# Redesigning a nanobody against an addiction module antidote protein

Our target is an addiction module antidote protein from Nitrobacteraceae.

Target sequence: MTKIKQHDAAEYLDSPETIAAYITKALESGDPSLIAMAIGVAARAKGIGEVAEKVGLSRENLYLSLGGEAKPEFSTILKVLQAVEIGLIARPAQNQAASKGEADGLVETVDLLRPHIDSR

Starting nanobody, numbered sequentially like the target: QVQLQESGGGLVQAGGSLRLSCAAAGRTPTFLYMGWFRQAPGKEREFVGTMELIMGSTYYADSVKGRFIISRDNAKNTVYLQMNSLKPEDTAVYYCAALGLSDLEGLTYRYWGQGTQVTVSS

The predicted pose of the binder on its target:
Amino acid sequence: MTKIKQHDAAEYLDSPETIAAYITKALESGDPSLIAMAIGVAARAKGIGEVAEKVGLSRENLYLSLGGEAKPEFSTILKVLQAVEIGLIARPAQNQAASKGEADGLVETVDLLRPHIDSR
Amino acid sequence: QVQLQESGGGLVQAGGSLRLSCAAAGRTPTFLYMGWFRQAPGKEREFVGTMELIMGSTYYADSVKGRFIISRDNAKNTVYLQMNSLKPEDTAVYYCAALGLSDLEGLTYRYWGQGTQVTVSS
Repeated sequence: MTKIKQHDAAEYLDSPETIAAYITKALESGDPSLIAMAIGVAARAKGIGEVAEKVGLSRENLYLSLGGEAKPEFSTILKVLQAVEIGLIARPAQNQAASKGEADGLVETVDLLRPHIDSR
Repeated sequence: QVQLQESGGGLVQAGGSLRLSCAAAGRTPTFLYMGWFRQAPGKEREFVGTMELIMGSTYYADSVKGRFIISRDNAKNTVYLQMNSLKPEDTAVYYCAALGLSDLEGLTYRYWGQGTQVTVSS
């Protein structure tokens, strides 16, 4: 193996806000393996030993659970998130894509002989 | 296991450009960093640049900063190295390398490609 000094992502996760932004970026990918990995990086930033203790896993097993190859129980994910002080909030998925058409969608039920709106 | 495969190497005139690609094939672990190293004849392998794959942050050796750009497409586990303003000193075998979460301590690259030759003539 070749060892090269580089920036460790965990070194830059120094606040709840930066941790939340990091995990949010991973969530946007929709890839469960990347999401688990991001949570693992956050756990490392918080202190992997402290997080492992709170979750009831060894340090090694926590890394294995979050490394992207395992399928961790959702209860494990929730415990890790709590340990790194991240809460979950549900919001609607991308159902707002049609909101622009509000001004234009009127053509469908209104008189097609009348101009609806001049769009730019 | 996992196979990293570089492509895009070749012969180019000084001042020219090349784009290297690195793709993972087979059963691919999840990577956190994917990057590039190079080795010129008679020299030790040296770091060129890398990308952290969650945020997309990139890091470069001073010798290539401003000339080389690492990017990825939307496809998972594929990265590129755009090499501009190439100099004879950039002549080397270029290797793709990657690491995962368990490798993060020490930032030690575990997975390596076979290498692709880049030759820059004056």

Every structure and binding effect we discuss is a computer prediction, not a measurement.

## Pro29 to Lys, Ile54 to Met, Arg110 to Phe

The nanobody's Ile54, in CDR2, rests against target Tyr22, Ala26, Met37 and Ala38, while its Pro29 and Arg110 only graze the surface. These changes are predicted to diminish binding sharply. No reliable pose emerges to explain why, and we keep the starting nanobody as the parent sequence.

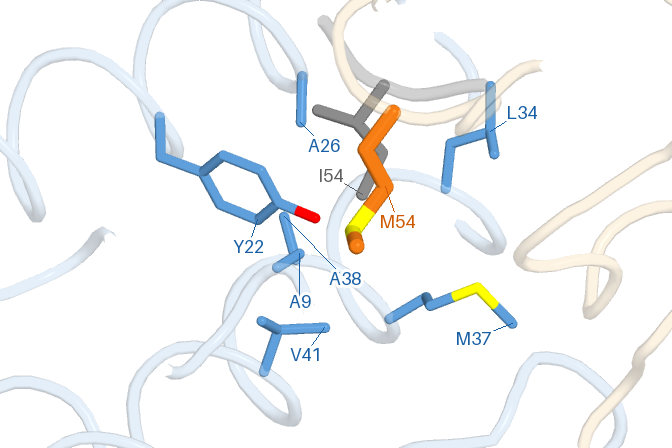
Ile54 to Met, overlaid on the earlier pose near target Tyr22 and Met37, with the old side chain gray, the new orange and target residues blue. Dashes in these pictures mark polar contacts in a single prediction; the text goes by what most predictions agree on, which may be fewer bonds.

## Gly106 to Ser, Thr108 to Glu

In CDR3, Gly106 brushes target Lys3 and Ile4, and Thr108 touches target Met1. This design is predicted to bind more tightly. Glu108 forms a salt bridge with target Lys3, a plausible reason, although Ser106 may contribute. Both changes enter the parent sequence.

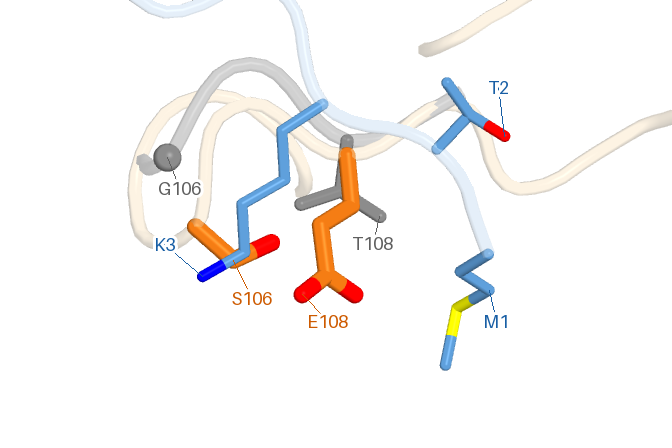
Gly106 to Ser and Thr108 to Glu beside target Met1, Thr2 and Lys3.

## Leu32 to Phe, Leu107 to Asn

Leu32, in CDR1, lies against target Met37 and Val41. Leu107 touches target Asp8 and pairs backbones with target Ile4. We expect the changes to hurt badly. The pose shifts, Phe32 also reaches target Ala9 and Tyr22, and Asn107 loses the backbone bond. Perhaps the larger ring displaces the nanobody.

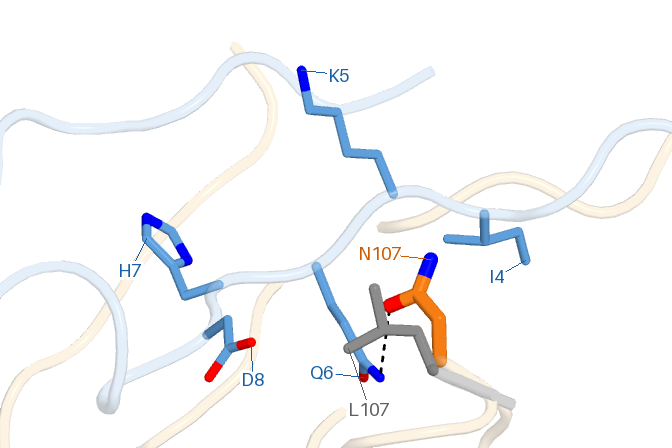
Leu107 to Asn near target Ile4, Gln6 and Asp8.

## Thr28 to Ser, Leu32 to Tyr

Thr28 has no lasting contact, and Leu32 again starts on target Met37 and Val41. Binding is predicted to weaken. Tyr32 gains a hydrogen bond to target Tyr22, but neighbouring Tyr33 loses its bond to target Ala9. That also happens with Phe32, suggesting that a ring crowds this spot.

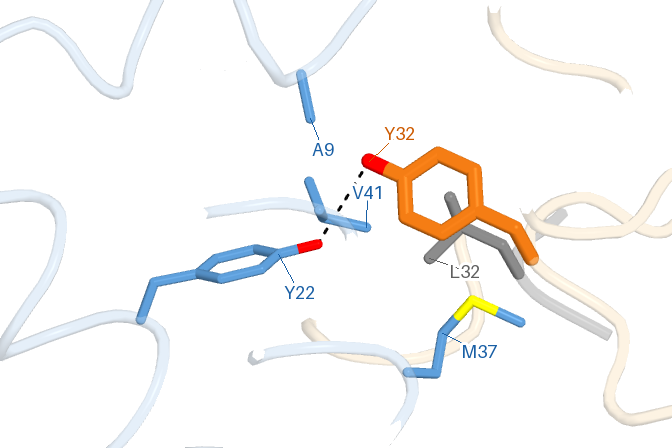
Leu32 to Tyr among target Tyr22, Met37 and Val41.

## Glu108 to Lys, Tyr109 to Pro

Glu108 holds the salt bridge to target Lys3, while Tyr109 touches target Ile4 and pairs backbones with target Thr2. The pair is expected to hurt. Both the bridge and the backbone bond disappear, as we might anticipate: lysine reverses the charge, and proline has no amide hydrogen to donate.

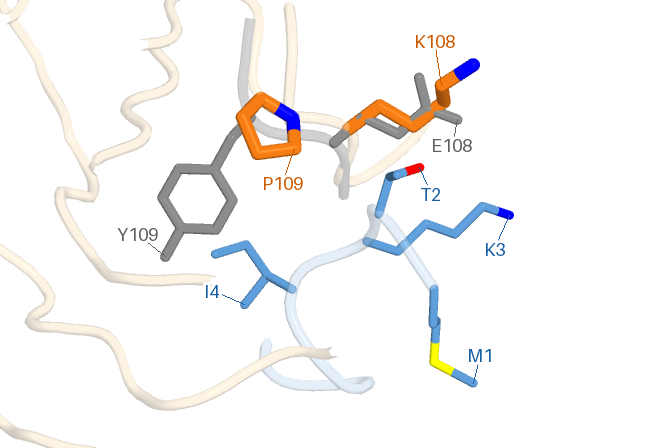
Glu108 to Lys and Tyr109 to Pro along target Thr2, Lys3 and Ile4.

## Tyr33 to Arg, Leu101 to Trp, Glu108 to His

Tyr33 bonds to the backbone of target Ala9, and Glu108 pairs with target Lys3. Leu101 nestles among target Met37, Gly40, Val41, Tyr63, Leu66 and Gly67. This design is predicted to bind more weakly. Trp101 adds hydrogen bonds, but the pose moves and His108 loses the salt bridge, which may outweigh them.

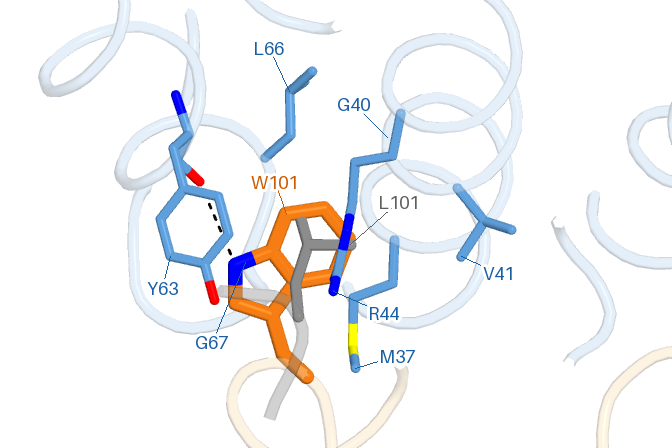
Leu101 to Trp among target Val41, Arg44 and Tyr63.

## Tyr59 to Phe, Leu101 to Pro

Tyr59 currently has no stable partner, whereas Leu101 sits between the target helices bearing Val41 and Tyr63. Predicted binding is about unchanged. In a shifted pose, Phe59 meets target His7 and Tyr12, and Pro101 meets target Gly68 and Glu69. New contacts may offset those lost. The parent sequence stays.

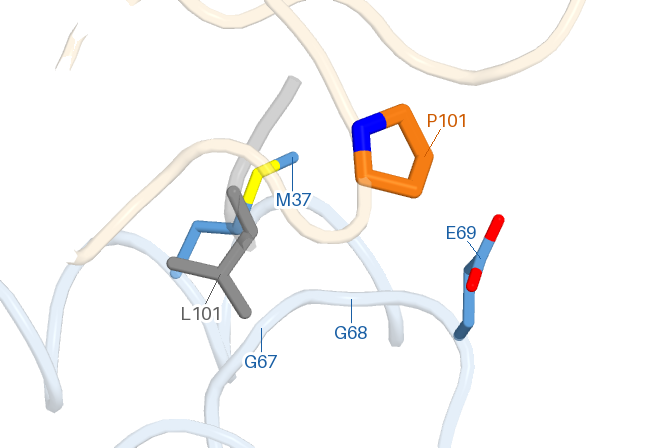
Leu101 to Pro near target Gly68 and Glu69, with the old binder overlaid on the new pose.

## Glu52 to Ser, Tyr109 to Ile

Glu52 touches target Ala9 and hydrogen-bonds to target Tyr22, while Tyr109 lies along target Thr2 and Ile4. The prediction is much weaker binding. Losing the glutamate's bond could matter, but without a dependable pose we cannot tell.

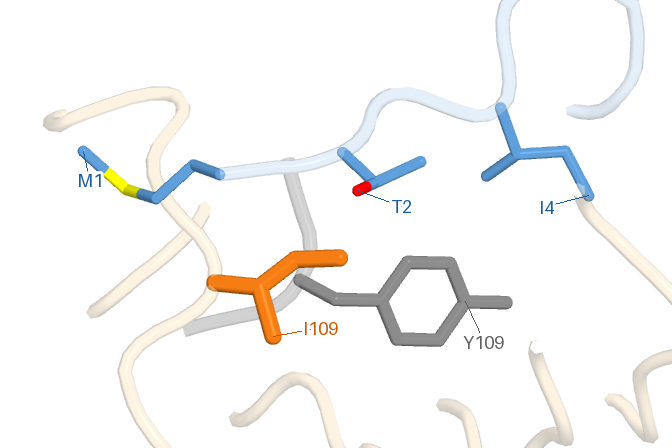
Tyr109 to Ile, overlaid on the earlier pose near target Thr2 and Ile4.

## Thr28 to Ser, Thr30 to Pro, Ile54 to Val

Thr28 remains unengaged, Thr30 touches target Ser33, Leu34, Met37 and Gly68, and Ile54 occupies the patch around target Ala26. Together, the changes are predicted to boost binding. Pro30 reaches target Glu69, and Val54 trades target Met37 for Lys25 and Leu34. Proline may stiffen CDR1, or valine may fit better; we cannot separate them. All three carry forward.

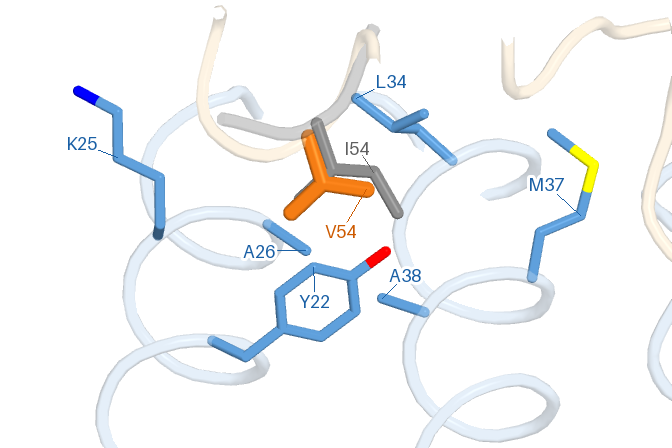
Ile54 to Val among target Tyr22, Lys25, Ala26 and Leu34.

## Tyr33 to Met, Leu99 to Thr, Tyr109 to Phe

Tyr33 hydrogen-bonds to the target backbone at His7 and Ala9, while Leu99 and Tyr109 both touch target Ile4. These changes are expected to hurt greatly. Met33 loses both bonds, Thr99 disengages, and Phe109 no longer pairs backbones with target Thr2. The grip on the target's N-terminal stretch probably loosens.

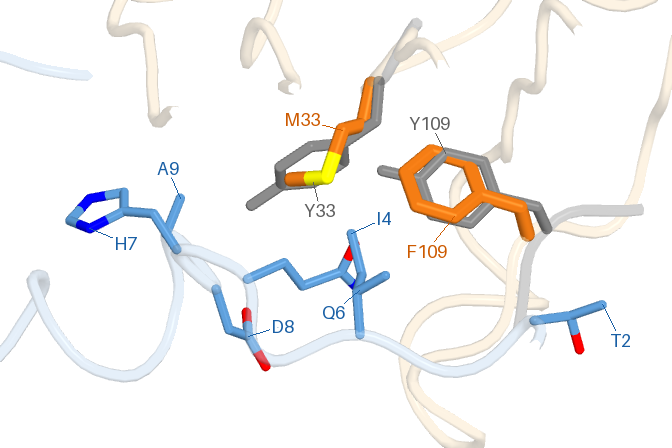
Tyr33 to Met and Tyr109 to Phe near target Ile4, His7 and Ala9.

## Ser102 to Arg, Leu107 to Gly

Ser102 only skims target Tyr63. Leu107 touches target Asp8 and bonds to the backbone of target Ile4. This pair is expected to help. Arg102 lies against target Tyr63 and forms a salt bridge with target Glu60, a likely benefit. Gly107 retains the backbone bond, which needs no side chain. Both join the parent sequence.

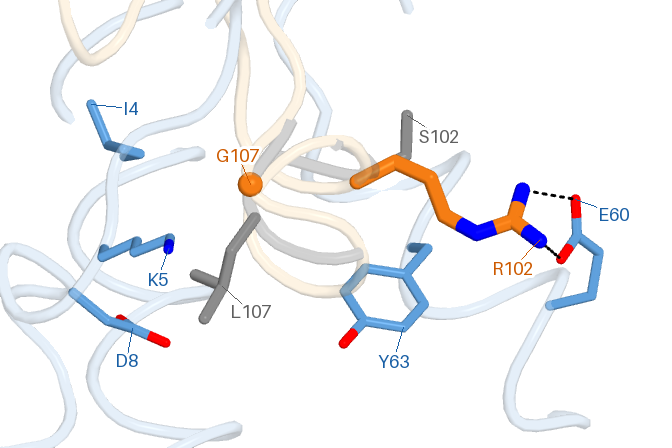
Ser102 to Arg and Leu107 to Gly with target Ile4, Glu60 and Tyr63.

## Leu101 to Gly, Leu104 to Phe, Gly107 to Ser

Leu101 fills its site between the helices, Leu104 leans on target Arg44, and Gly107 bonds to target Ile4. Predicted binding diminishes steeply. Phe104 adds target Gly40 and Tyr63, but Gly101 and Ser107 make only glancing contact, and Arg102 loses its salt bridge. CDR3 seems to surrender several anchors at once.

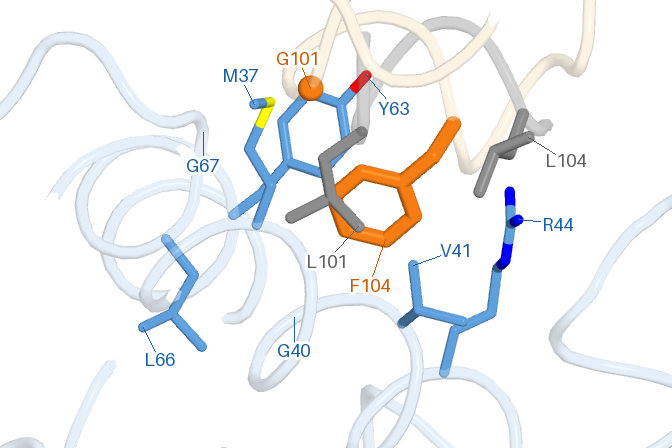
Leu101 to Gly and Leu104 to Phe near target Gly40, Arg44 and Tyr63.

## Ser28 to Thr, Tyr59 to His, Leu101 to Tyr

Ser28 now hydrogen-bonds to target Asp31 and Ser33, Tyr59 touches target His7, and Leu101 sits between the helices. We predict weaker binding. Thr28 and His59 lose their contacts. Tyr101 bonds to the backbone of target Gly40, but its bulk may dislodge neighbouring Arg102, which leaves target Glu60 and Tyr63.

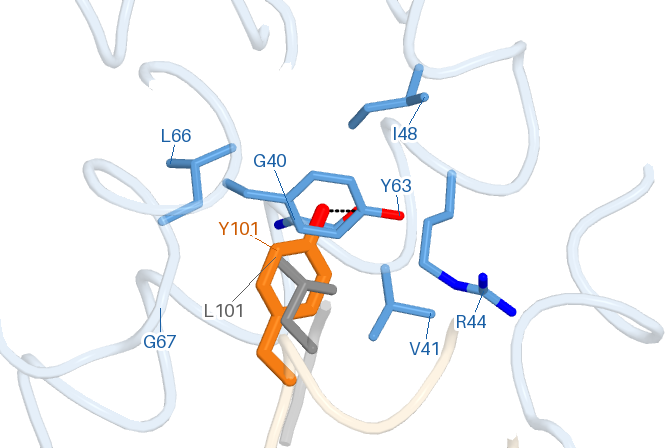
Leu101 to Tyr among target Gly40, Arg44 and Tyr63.

## Leu32 to Met, Arg102 to Gly

Leu32 contacts target Met37 and Val41, and Arg102 engages target Glu60 and Tyr63. This design is predicted to bind far more weakly. Met32 keeps the same partners while Gly102 keeps none, so the missing arginine is the likelier cause.

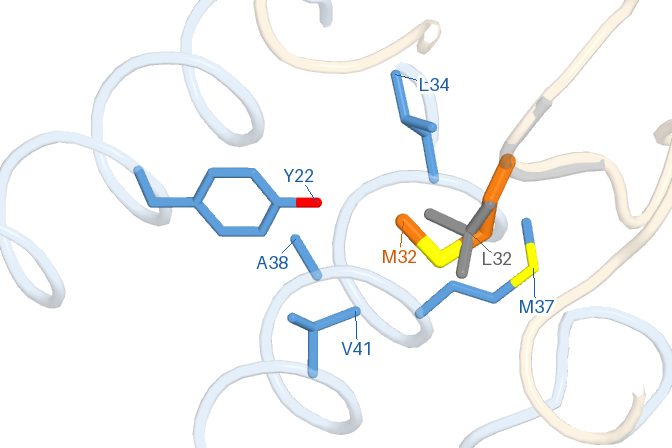
Leu32 to Met beside target Met37 and Val41.

## Pro30 to Phe, Glu52 to Val

Pro30 rests on target Gly68 and Glu69, and Glu52 bonds to target Tyr22. The changes are expected to hurt severely. No trustworthy pose results, as with the earlier Glu52 replacement. That hints that the glutamate matters, though neither design changes it alone.

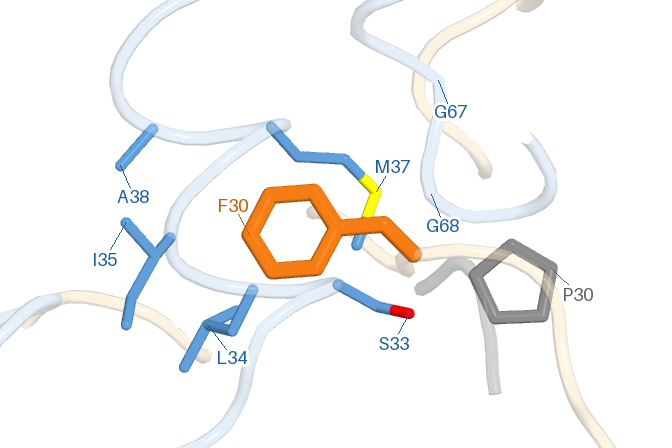
Pro30 to Phe, overlaid on the earlier pose near target Ser33, Met37 and Gly68.

## Tyr59 to His, Leu101 to Tyr

With Ser28 left in place, we again replace Tyr59, on target His7, and Leu101, between the helices. Binding is predicted to diminish, so this pair hurts even without Thr28. Tyr101 again bonds to target Gly40, but the pose shifts and the nanobody's Leu32, Tyr33 and Glu52 each lose a contact, possibly the cost of accommodating the ring.

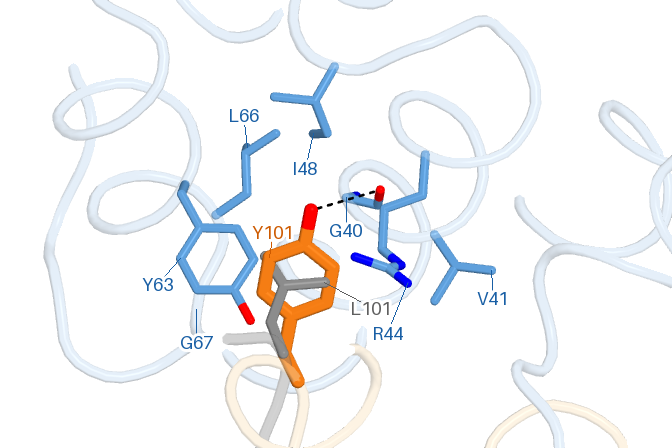
Leu101 to Tyr near target Gly40, Val41 and Leu66.

## Pro30 to Arg, Tyr33 to Gln, Gly107 to Ala

Pro30 touches target Gly68 and Glu69, while Tyr33 and Gly107 hydrogen-bond to the target's N-terminal backbone. We expect this combination to hurt. The nanobody repositions, with Arg30 on target Ser33 and Met37. Neither Gln33 nor Ala107 keeps those hydrogen bonds, which may explain the loss.

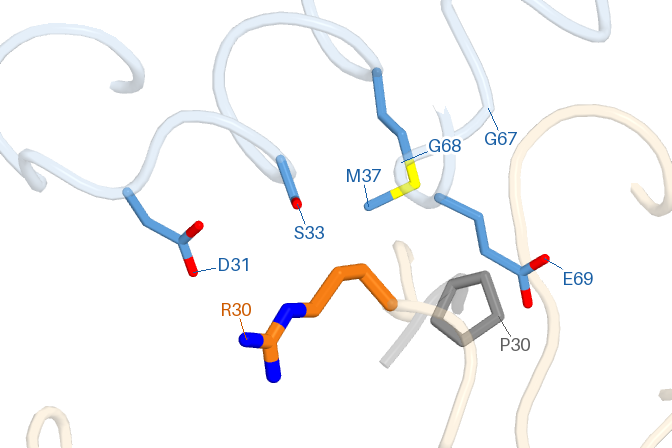
Pro30 to Arg near target Ser33, Met37 and Glu69.

## Pro30 to Val, Gly107 to Glu

Again, Pro30 starts on target Gly68 and Glu69, and Gly107 on target Ile4. Much weaker binding is predicted. Val30 touches target Ser33, Met37 and Gly68. Glu107 keeps the backbone bond and gains a salt bridge to target Arg44, yet lies close to target Asp8. Charge repulsion, a looser CDR1, or both could be responsible.

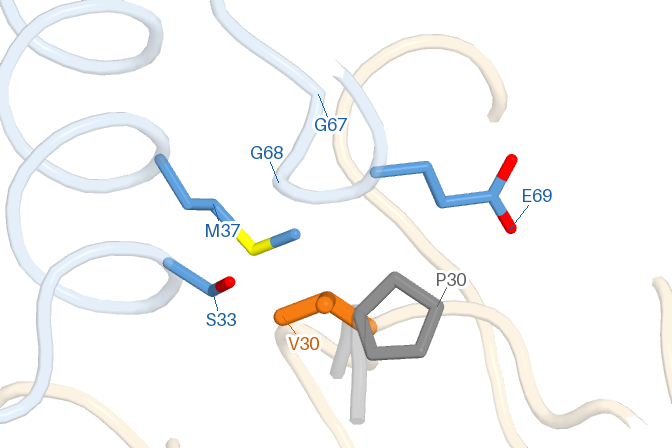
Pro30 to Val near target Ser33, Met37 and Gly68.

## What this target wants

The best design combines Thr28 to Ser, Thr30 to Pro, Ile54 to Val, Ser102 to Arg, Gly106 to Ser, Leu107 to Gly and Thr108 to Glu. It is predicted to bind far more tightly than the start.

Final sequence: QVQLQESGGGLVQAGGSLRLSCAAAGRSPPFLYMGWFRQAPGKEREFVGTMELVMGSTYYADSVKGRFIISRDNAKNTVYLQMNSLKPEDTAVYYCAALGLRDLESGEYRYWGQGTQVTVSS

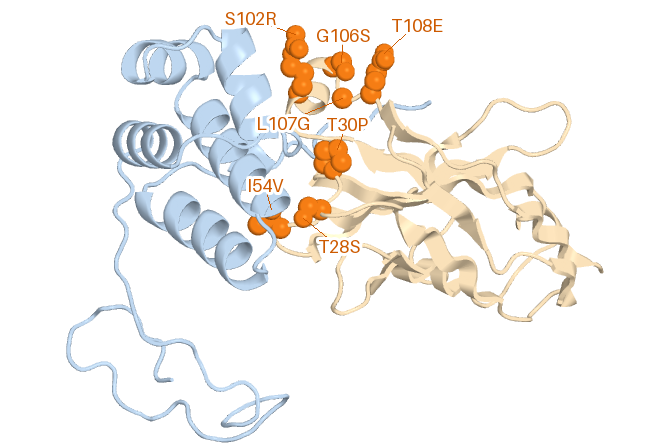
The final complex, with the target pale blue, the binder pale orange and changed side chains as orange spheres.

Against the target's helices, the predictions favor modest hydrophobic side chains on the nanobody: Leu32, Val54 and Leu101. They favor hydrogen bonds from Tyr33 and Gly107 to the target's N-terminal backbone, and from Glu52 to target Tyr22, with Tyr109 resting on target Ile4. In CDR1, they favor small, polar Ser28 together with rigid Pro30.

They also favor complementary charges in CDR3: Arg102 facing target Glu60, and Glu105 facing target Arg59. Glu108 arrives with a gain too, although its bridge to target Lys3 is not a steady feature of the final model.

Because the changes come in groups, the warnings are tentative. The predictions favor avoiding aromatic rings at nanobody positions 32 and 101, an acid beside target Asp8, and replacements that sacrifice the polar contacts of the nanobody's Tyr33, Glu52 or Arg102.